Editing an antibody Fv against a Haladaptatus DUF7344 protein

The target is a DUF7344 domain-containing protein from Haladaptatus. Its site is largely helical, mixes charged and aromatic side chains, and includes the C-terminal tail.

Target sequence: MGNDSEDILYEILLDTSLDDDVYRALSSTPRRYTLYTLLEWDRISLDELADVLTGWLYASEYRMATAEDREQLLAELQRQHIRMLRKSGLVDYDPREELLVKPEFSPSVTRLLHWALKNEYGN

Starting antibody: VH: EVQLVQSGAEVKKPGSSVKVSCKASGYTYSLEISHWVRQAPGQGLEWIGEIFLYDGDTKYNQKFKDRATLTVDKSTSTAYMELSSLRSEDTAVYYCARLLLSIFRPLEYVWGQGTLVTVSS VL: DIQMTQSPSSVSASVGDRVTITCKASQSIGNWLAWYQQKPGKSPKLLIYKASNLASGVPSRFSDSGSGTDFTLTISSLQPEDFATYFCQQDLINPWTFGGGTKVEIK

Computed backbone of the complex, before any changes:
């Protein structure tokens, strides 16, 4: 078994050539946790996503999230996060169903999300 | 609960190949990576490589790149490690390990029971 | 590759003793250090990940201190089930690399 030098170079370039929009999408905790949820469930409604993110983002503060916390997060999802995630190609969104769906991720995206999620644990 | 069950011990002659299997039960995760590590008698642990179960993408320790092949059968949740051109210094216990990442569960590194491979003339 | 240097290679101790094991990385690994326990004939068991985090089900007598290059595993009061070999591991950069191990033996 062997790769010629062109195949090896392509693999290196692919690993280093993620779109700026992907990095921009990952700069926000709600957007990262949206992606982690989709990796687990493949699809989620916007209403369910708001519940999941509200619970997760406030769990470490030893308090229950308020209805106001949820409404603010839902508004942020609708106003900016879904658009950012769609622009990066990381989420497909059906506005009629208000449904987020995981697209097929490239190996580079999948490895980046692996490292991001691993970094979320602890500390 | 996730368990990793490996294939049984093997005795091999120098120059041959071995293929070790590692079957998981009780789960499926999108970000699961299967790692392979070996431990020679009385020695430390040495990483062979990893395979991303989602898409079959592999990374190898350069020491093993020309002799090791990692594969996965997603339908059975089974990972495989094949090592060719065996030498006596390849005698070791071979482990699979999986890093299970999910926002809904604590971090887990799950290890198989190990597979003894003995290479002798 | 990042070399992991672990010391001591062995410790003789009694039940109730405080045991410390050190691990040094050849370059900074931040907090990407794990500790494993391994008993004879058994696979490694994760004790600590990302330097300071106890794995699920691991007793609180196990702890880690340090970051960057120098790390210390402490067993605050040794129990009979703690006689085993302990390894540190860095998982910042492939290949994974492991310390040489520390065997904790009954005195």
């Amino acid at each position: 078994m062997g790769n010629d030098s062109e195949d090896i170079l392509y693999e290196i370039l692919l690993d280093t050539s993620l779109d700026d929009d992907v990095y921009r999408a990952l700069s926000s905790t709600p957007r990262r946790y949206t992606l982690y949820t989709l990796l687990e469930w493949d699809r989620i409604s916007l209403d369910e996503l708001a519940d999941v993110l509200t619970g997760w983002l406030y769990a470490s503060e030893y308090r229950m999230a308020t209805a106001e916390d949820r409404e603010q997060l839902l508004a942020e999802l609708q106003r900016q996060h879904i658009r950012m995630l769609r622009k990066s190609g990381l989420v497909d969104y059906d506005p009629r169903e208000e449904l987020l769906v995981k697209p097929e991720f490239s190996p580079s995206v999948t490895r980046l999300l692996h490292w991001a999620l691993k970094n979320e644990y602890g500390n | 609960e996730v368990q990793l069950v490996q294939s049984g011990a093997e005795v091999k002659k120098p120059g041959s190949s071995v293929k070790v299997s590692c079957k998981a039960s009780g789960y499926t995760y999108s970000l699961e990576i299967s790692h392979w590590v070996r431990q020679a008698p009385g020695q430390g642990l040495e990483w062979i490589g990893e395979i991303f179960l989602y898409d079959g993408d592999t990374k190898y320790n350069q020491k093993f790149k020309d002799r090791a092949t990692l594969t996965v059968d997603k339908s059975t949740s089974t990972a495989y490690m094949e090592l060719s051109s065996l030498r006596s210094e390849d005698t070791a216990v071979y482990y699979c390990a999986r890093l299970l990442l999910s926002i809904f569960r604590p971090l887990e590194y799950v290890w198989g029971q190990g597979t003894l491979v003995t290479v002798s003339s | 590759d990042i070399q992991m240097t672990q010391s001591p290679s062995s410790v003789s101790a009694s039940v109730g003793d405080r045991v410390t094991i050190t691990c040094k990385a050849s370059q900074s690994i931040g907090n990407w250090l794990a500790w494993y326990q391994q008993k004879p004939g058994k696979s490694p068991k994760l004790l600590i990940y990302k330097a300071s985090n106890l794995a699920s089900g691991v007793p609180s007598r196990f702890s880690d201190s340090g970051s960057g290059t120098d790390f210390t595993l402490t067993i605050s009061s040794l129990q009979p089930e703690d006689f085993a070999t302990y390894f540190c591991q860095q998982d910042l950069i492939n290949p994974w690399t492991f310390g040489g191990g520390t065997k904790v033996e009954i005195k």

Binder residues are marked HC (heavy chain) or LC (light chain), and unmarked residues belong to the target. Numbering runs sequentially along each chain. All structures and outcomes come from comparing computed models, with nothing measured. Each step edits the incumbent, the best design so far, and its edits carry forward only if the prediction improves.

Q: HC S30 hydrogen-bonds to the L39 backbone, HC E50 forms a salt bridge with R111, and HC F104 lies against E40, W41 and V52. What follows from HC S30M, HC E50S and HC F104N?

A: The variant is a far poorer predicted binder, with no reliable placement on the target. Losing the charge pair or the aromatic packing could be responsible, but the edits cannot be separated.

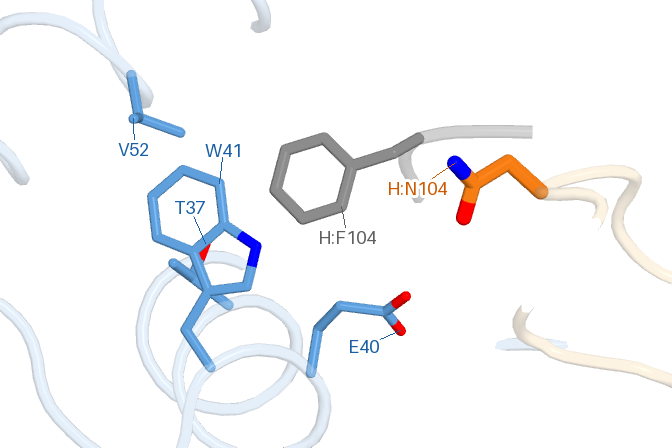
HC F104N overlaid on the earlier pose, with the old side chain gray, the new one orange, and target T37, E40, W41 and V52 blue. Each close-up shows one of several predicted models, with close polar atoms joined by dashes; the text goes by what most predictions agree on, which may be fewer bonds.

Q: HC L100, in CDR-H3, only grazes Y121. What does HC L100G do?

A: Predicted binding is about the same. Glycine makes no stable contact, while HC Y27 gains a hydrogen bond to E40 and HC I103 reaches W56. The leucine probably contributes little.

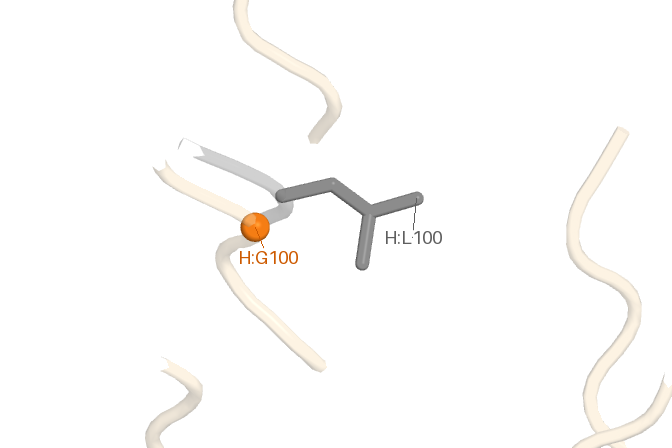
HC L100G, with no target residue near enough to draw.

Q: HC K59 pairs with D15 but rests against the like-charged R111, HC L99 contacts K118, and HC S102 hydrogen-bonds to E40 and, through its backbone, Y121. How do HC K59D, HC L99I and HC S102T fare?

A: They leave the prediction level. HC T102 keeps serine's bonds, as suits another hydroxyl side chain. HC D59 loses D15 and only brushes R111, and HC I99 scarcely reaches K118. Relief from repulsion may offset the lost contacts.

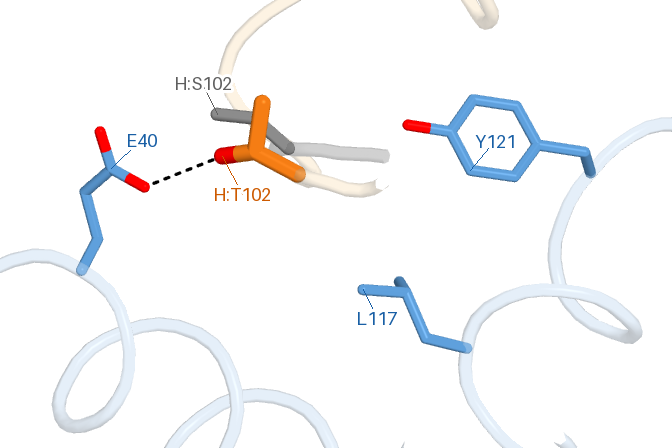
HC S102T with target E40, L117 and Y121.

Q: HC I33 sits against H114. What happens with HC I33T?

A: Little changes in predicted binding. Threonine, also branched near the backbone, still meets H114, which may be enough here.

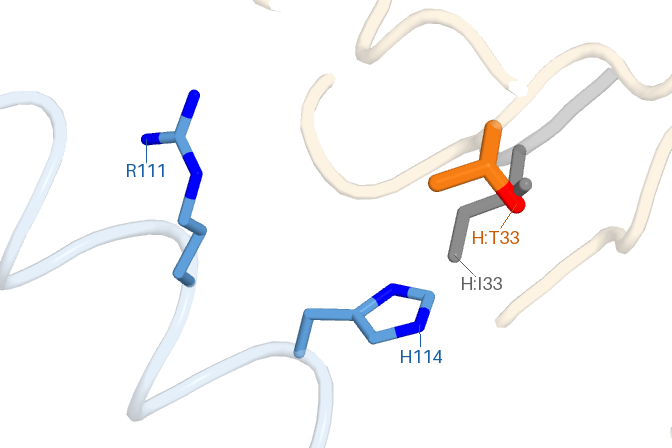
HC I33T with target R111 and H114.

Q: HC I33 touches H114, HC D57 pairs with R111, and HC F104 covers E40, W41 and V52. What about HC I33Q, HC D57Q and HC F104Y?

A: This predicted binder is comparable to the incumbent. HC Q33 adds a hydrogen bond to H114, HC Q57 trades the salt bridge for contact with P107, and HC Y104 retains W41. Gains and losses may cancel.

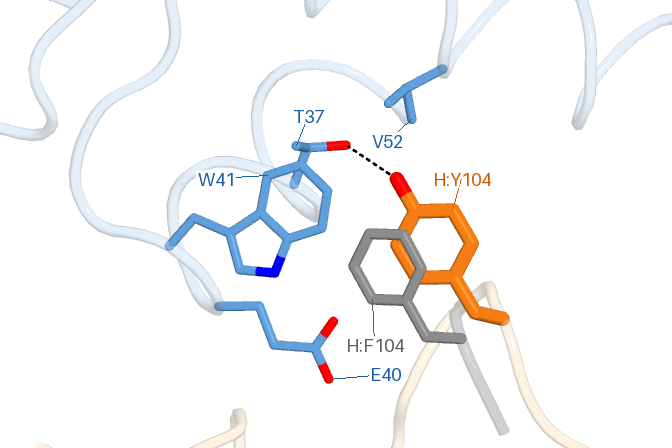
HC F104Y with target T37, E40, W41 and V52.

Q: HC Y54 hydrogen-bonds to K102, HC D55 touches P107, and framework residue LC Y49 skims Y121. What comes of HC Y54I, HC D55M and LC Y49L?

A: The prediction holds steady. HC M55 lays its nonpolar chain across P107 and T110, while HC I54 and LC L49 make no lasting contact. The K102 bond appears dispensable.

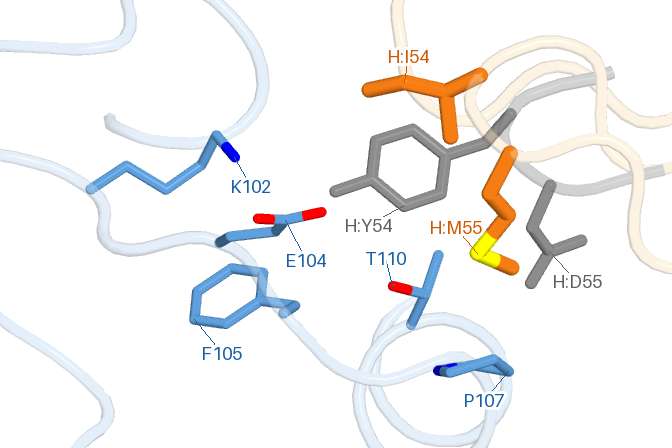
HC D55M and HC Y54I with target K102, P107 and T110.

Q: What does HC Y54L do alone, replacing the tyrosine that bonds to K102?

A: The result is neither a better nor a poorer predicted binder. Leucine merely brushes T110, more direct evidence that the bond matters little.

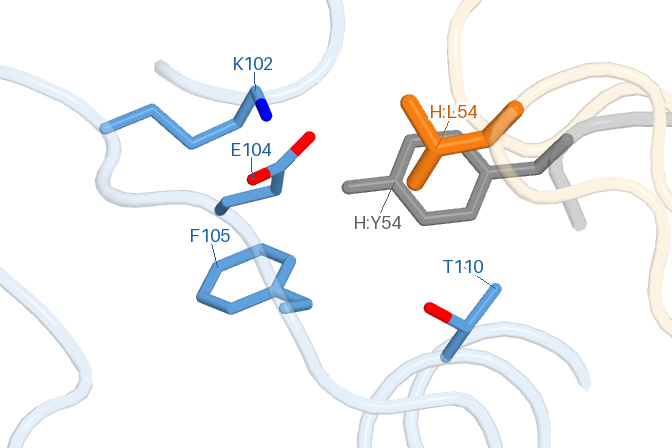
HC Y54L with target K102, E104, F105 and T110.

Q: HC Y54 bonds to K102, LC N31 has no stable contact, and LC K50 hydrogen-bonds to the backbones of N119 and Y121. How do HC Y54R, LC N31L and LC K50A turn out?

A: They give a much poorer predicted binder, whose pose is too uncertain to read. The lysine may anchor the end of the target's last helix, or the arginine may be repelled by K102. Neither explanation is tested alone.

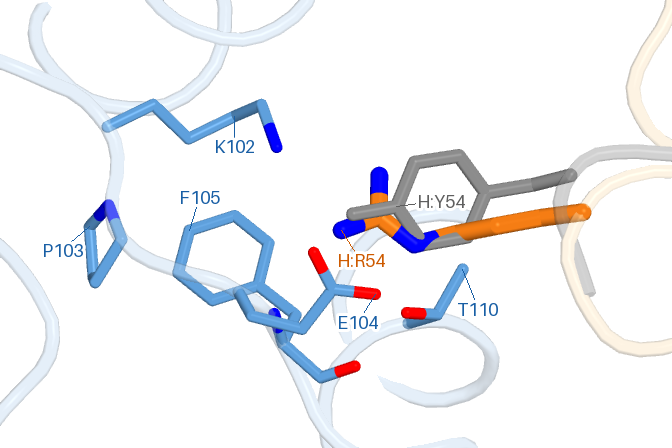
HC Y54R overlaid on the earlier pose, with target K102, E104 and T110.

Q: HC F52, in CDR-H2, lies over T110, R111 and H114. What is the effect of HC F52L?

A: The variant is a better predicted binder and becomes the incumbent. Leucine keeps T110 and R111 and exchanges H114 for P107. Hydrogen bonds appear from HC Y27 to E40 and from the HC D57 backbone to R111. The smaller side chain may let the loop settle differently.

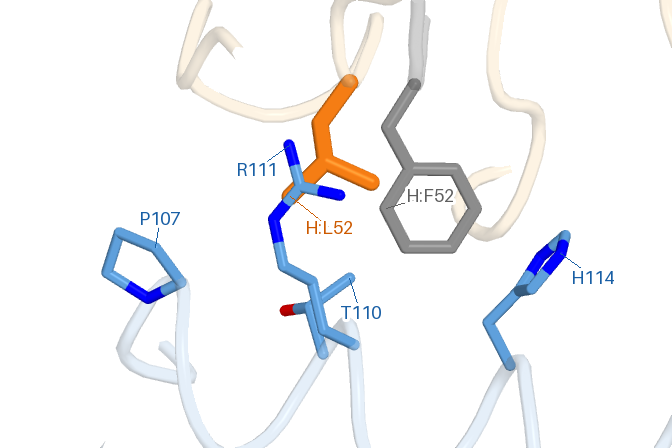
HC F52L with target P107, T110, R111 and H114.

Q: HC I103 now nestles among Y33, Y36 and W56. What does HC I103V do?

A: Predicted binding hardly moves. Valine reaches the same aromatic residues, so this hydrophobic patch seems to accept either size.

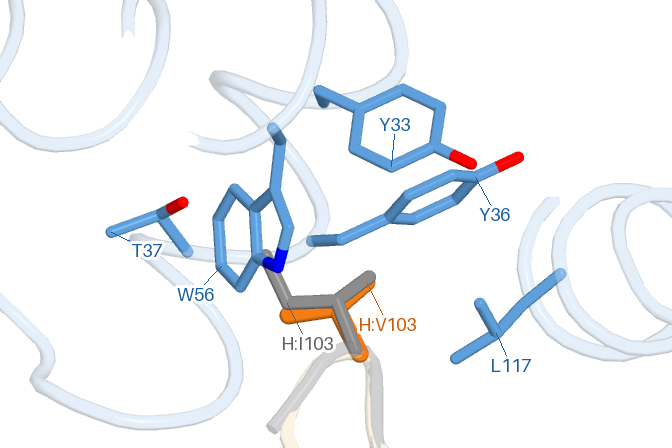
HC I103V with target Y33, Y36 and W56.

Q: HC Y27 touches and hydrogen-bonds to E40, HC T58 grazes R111, and LC Y49 grazes Y121. What follows from HC Y27N, HC T58D and LC Y49F?

A: The prediction roughly matches the incumbent's. HC N27 loses E40, while HC D58 and LC F49 remain marginal. The tyrosine's bond to E40 therefore looks optional.

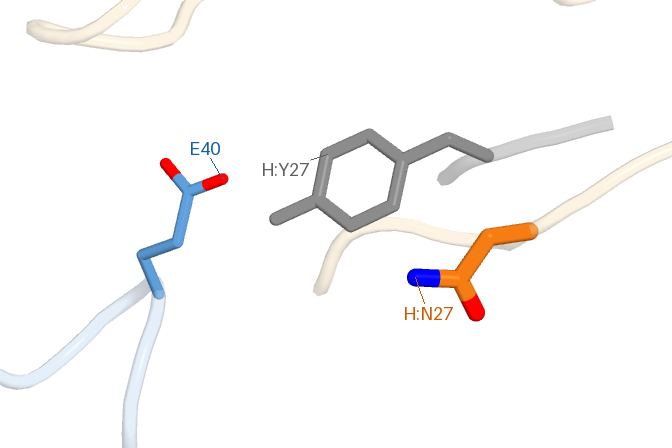
HC Y27N with target E40.

Q: LC Y49 is still at the edge of Y121. What about LC Y49W?

A: It yields a similar predicted binder. The larger ring covers Y121 and G122, and LC S52 bonds to N123, but LC W32 loses W115, perhaps evening things out.

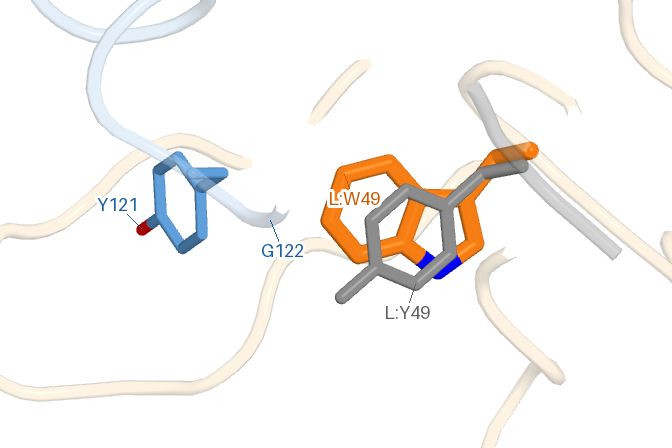
LC Y49W with target Y121 and G122.

Q: In the incumbent, HC S30 hydrogen-bonds to the L39 backbone, HC Y54 bonds to E104, and HC L99 rests against K118. How do HC S30A, HC Y54D and HC L99E fare?

A: Together they make a better predicted binder, and all three carry forward. HC E99 forms a salt bridge with K118 and a hydrogen bond to H114, and HC Y109 also bonds to K118. HC A30 fits against L39 and E40, its backbone bonding to E40, while HC D54 has no stable contact. Placing a carboxylate beside lysine and histidine is a plausible source of the gain, though no edit is isolated.

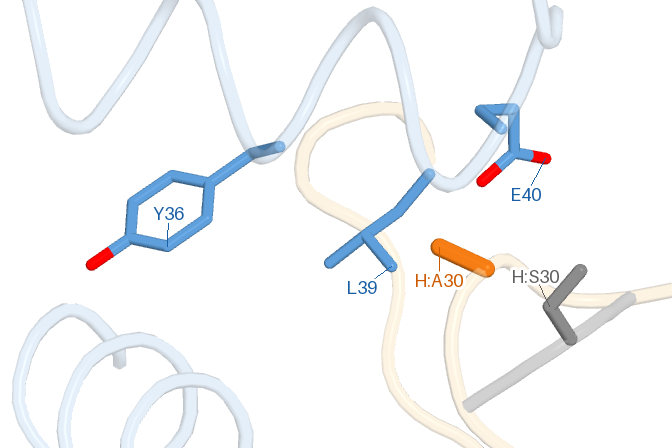
HC S30A, with the old binder overlaid on the new pose, near target Y36, L39 and E40.

Q: HC L107, in CDR-H3, leans on Y121. What happens with HC L107Y?

A: Predicted binding stays about where it is. Tyrosine spans K118 and Y121, but the bonds from HC Y109 to K118 and HC A30 to E40 disappear, possibly cancelling the added packing.

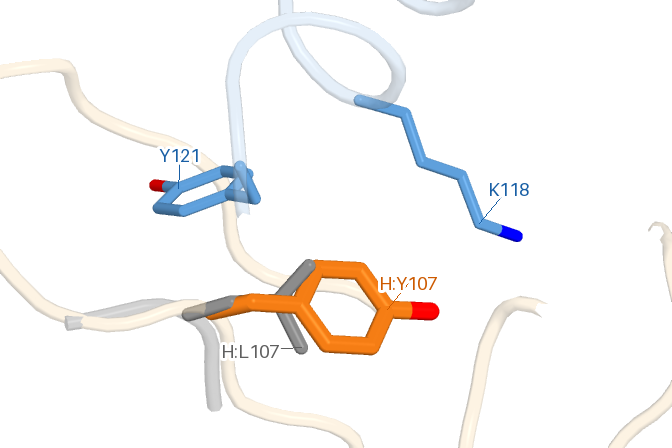
HC L107Y with target K118 and Y121.

Q: HC L52 now touches T110 and R111. What does the reversion HC L52F do?

A: A better predicted binder results and takes over as incumbent. The ring regains H114, while HC L107 reaches K118 and LC Y49 settles against Y121. The preference here apparently depends on the surrounding edits: leucine has lost its P107 contact, and HC E99 may now hold H114 in a way that suits the ring. The contacts alone do not settle why.

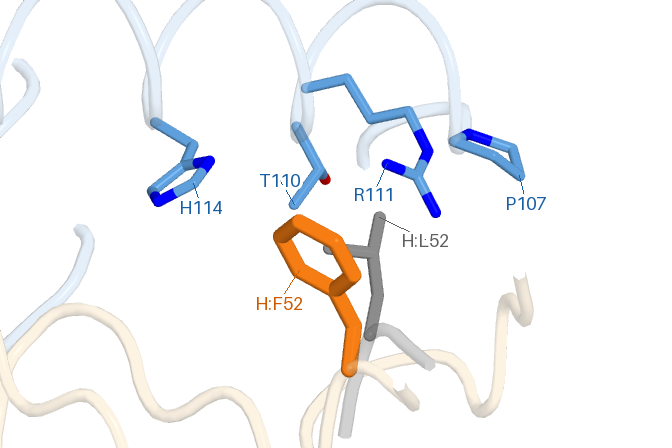
HC L52F with target P107, T110, R111 and H114.

Q: HC L107 now contacts both K118 and Y121. What comes of HC L107A?

A: This is a poorer predicted binder, so the incumbent stays. Alanine keeps only Y121. HC L101 loses H114, and the bonds from the HC R105 backbone to Y121 and from HC Y109 to K118 vanish. Since tyrosine is tolerated, bulk here probably supports the loop.

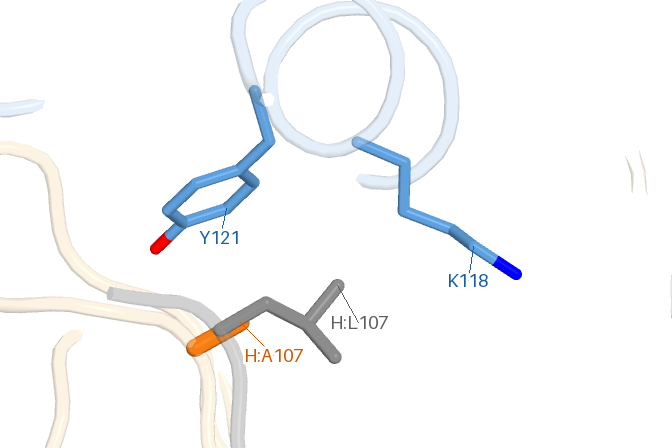
HC L107A with target K118 and Y121.

The best design overall carries HC S30A, HC Y54D and HC L99E, with HC F52 restored. It is a far better predicted binder than the start, and its interface is modelled with confidence.

Final antibody: VH: EVQLVQSGAEVKKPGSSVKVSCKASGYTYALEISHWVRQAPGQGLEWIGEIFLDDGDTKYNQKFKDRATLTVDKSTSTAYMELSSLRSEDTAVYYCARELLSIFRPLEYVWGQGTLVTVSS VL: DIQMTQSPSSVSASVGDRVTITCKASQSIGNWLAWYQQKPGKSPKLLIYKASNLASGVPSRFSDSGSGTDFTLTISSLQPEDFATYFCQQDLINPWTFGGGTKVEIK

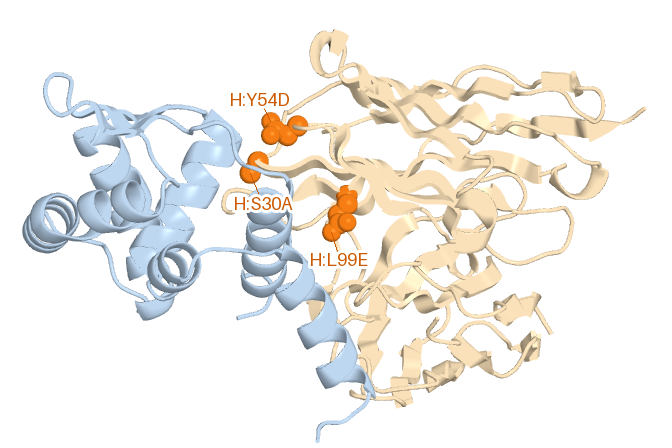
The final complex, with the target pale blue, the binder pale orange, and side chains that differ from the start as orange spheres.

The predictions favor acidic side chains facing the target's last helix: HC E50 and HC D57 at R111, HC E99 at H114 and K118, and LC D91 at K118. They also favor hydrophobic packing from CDR-H3, with HC L101 along that helix, isoleucine or valine at HC 103 among Y33, Y36 and W56, an aromatic ring at HC 104 against W41, and a bulky residue at HC 107 beside Y121. In this setting HC 52 prefers phenylalanine, a small residue fits at HC 30, and the hydroxyl at HC 102 and the lysine at LC 50 supply hydrogen bonds. HC 33 and LC 49 accept varied replacements, as does HC 54, with arginine in doubt.

The predictions argue against shrinking HC 107 to alanine. They also argue for caution in removing HC E50, HC F104 or LC K50, although the large losses involving those residues come only from combined edits.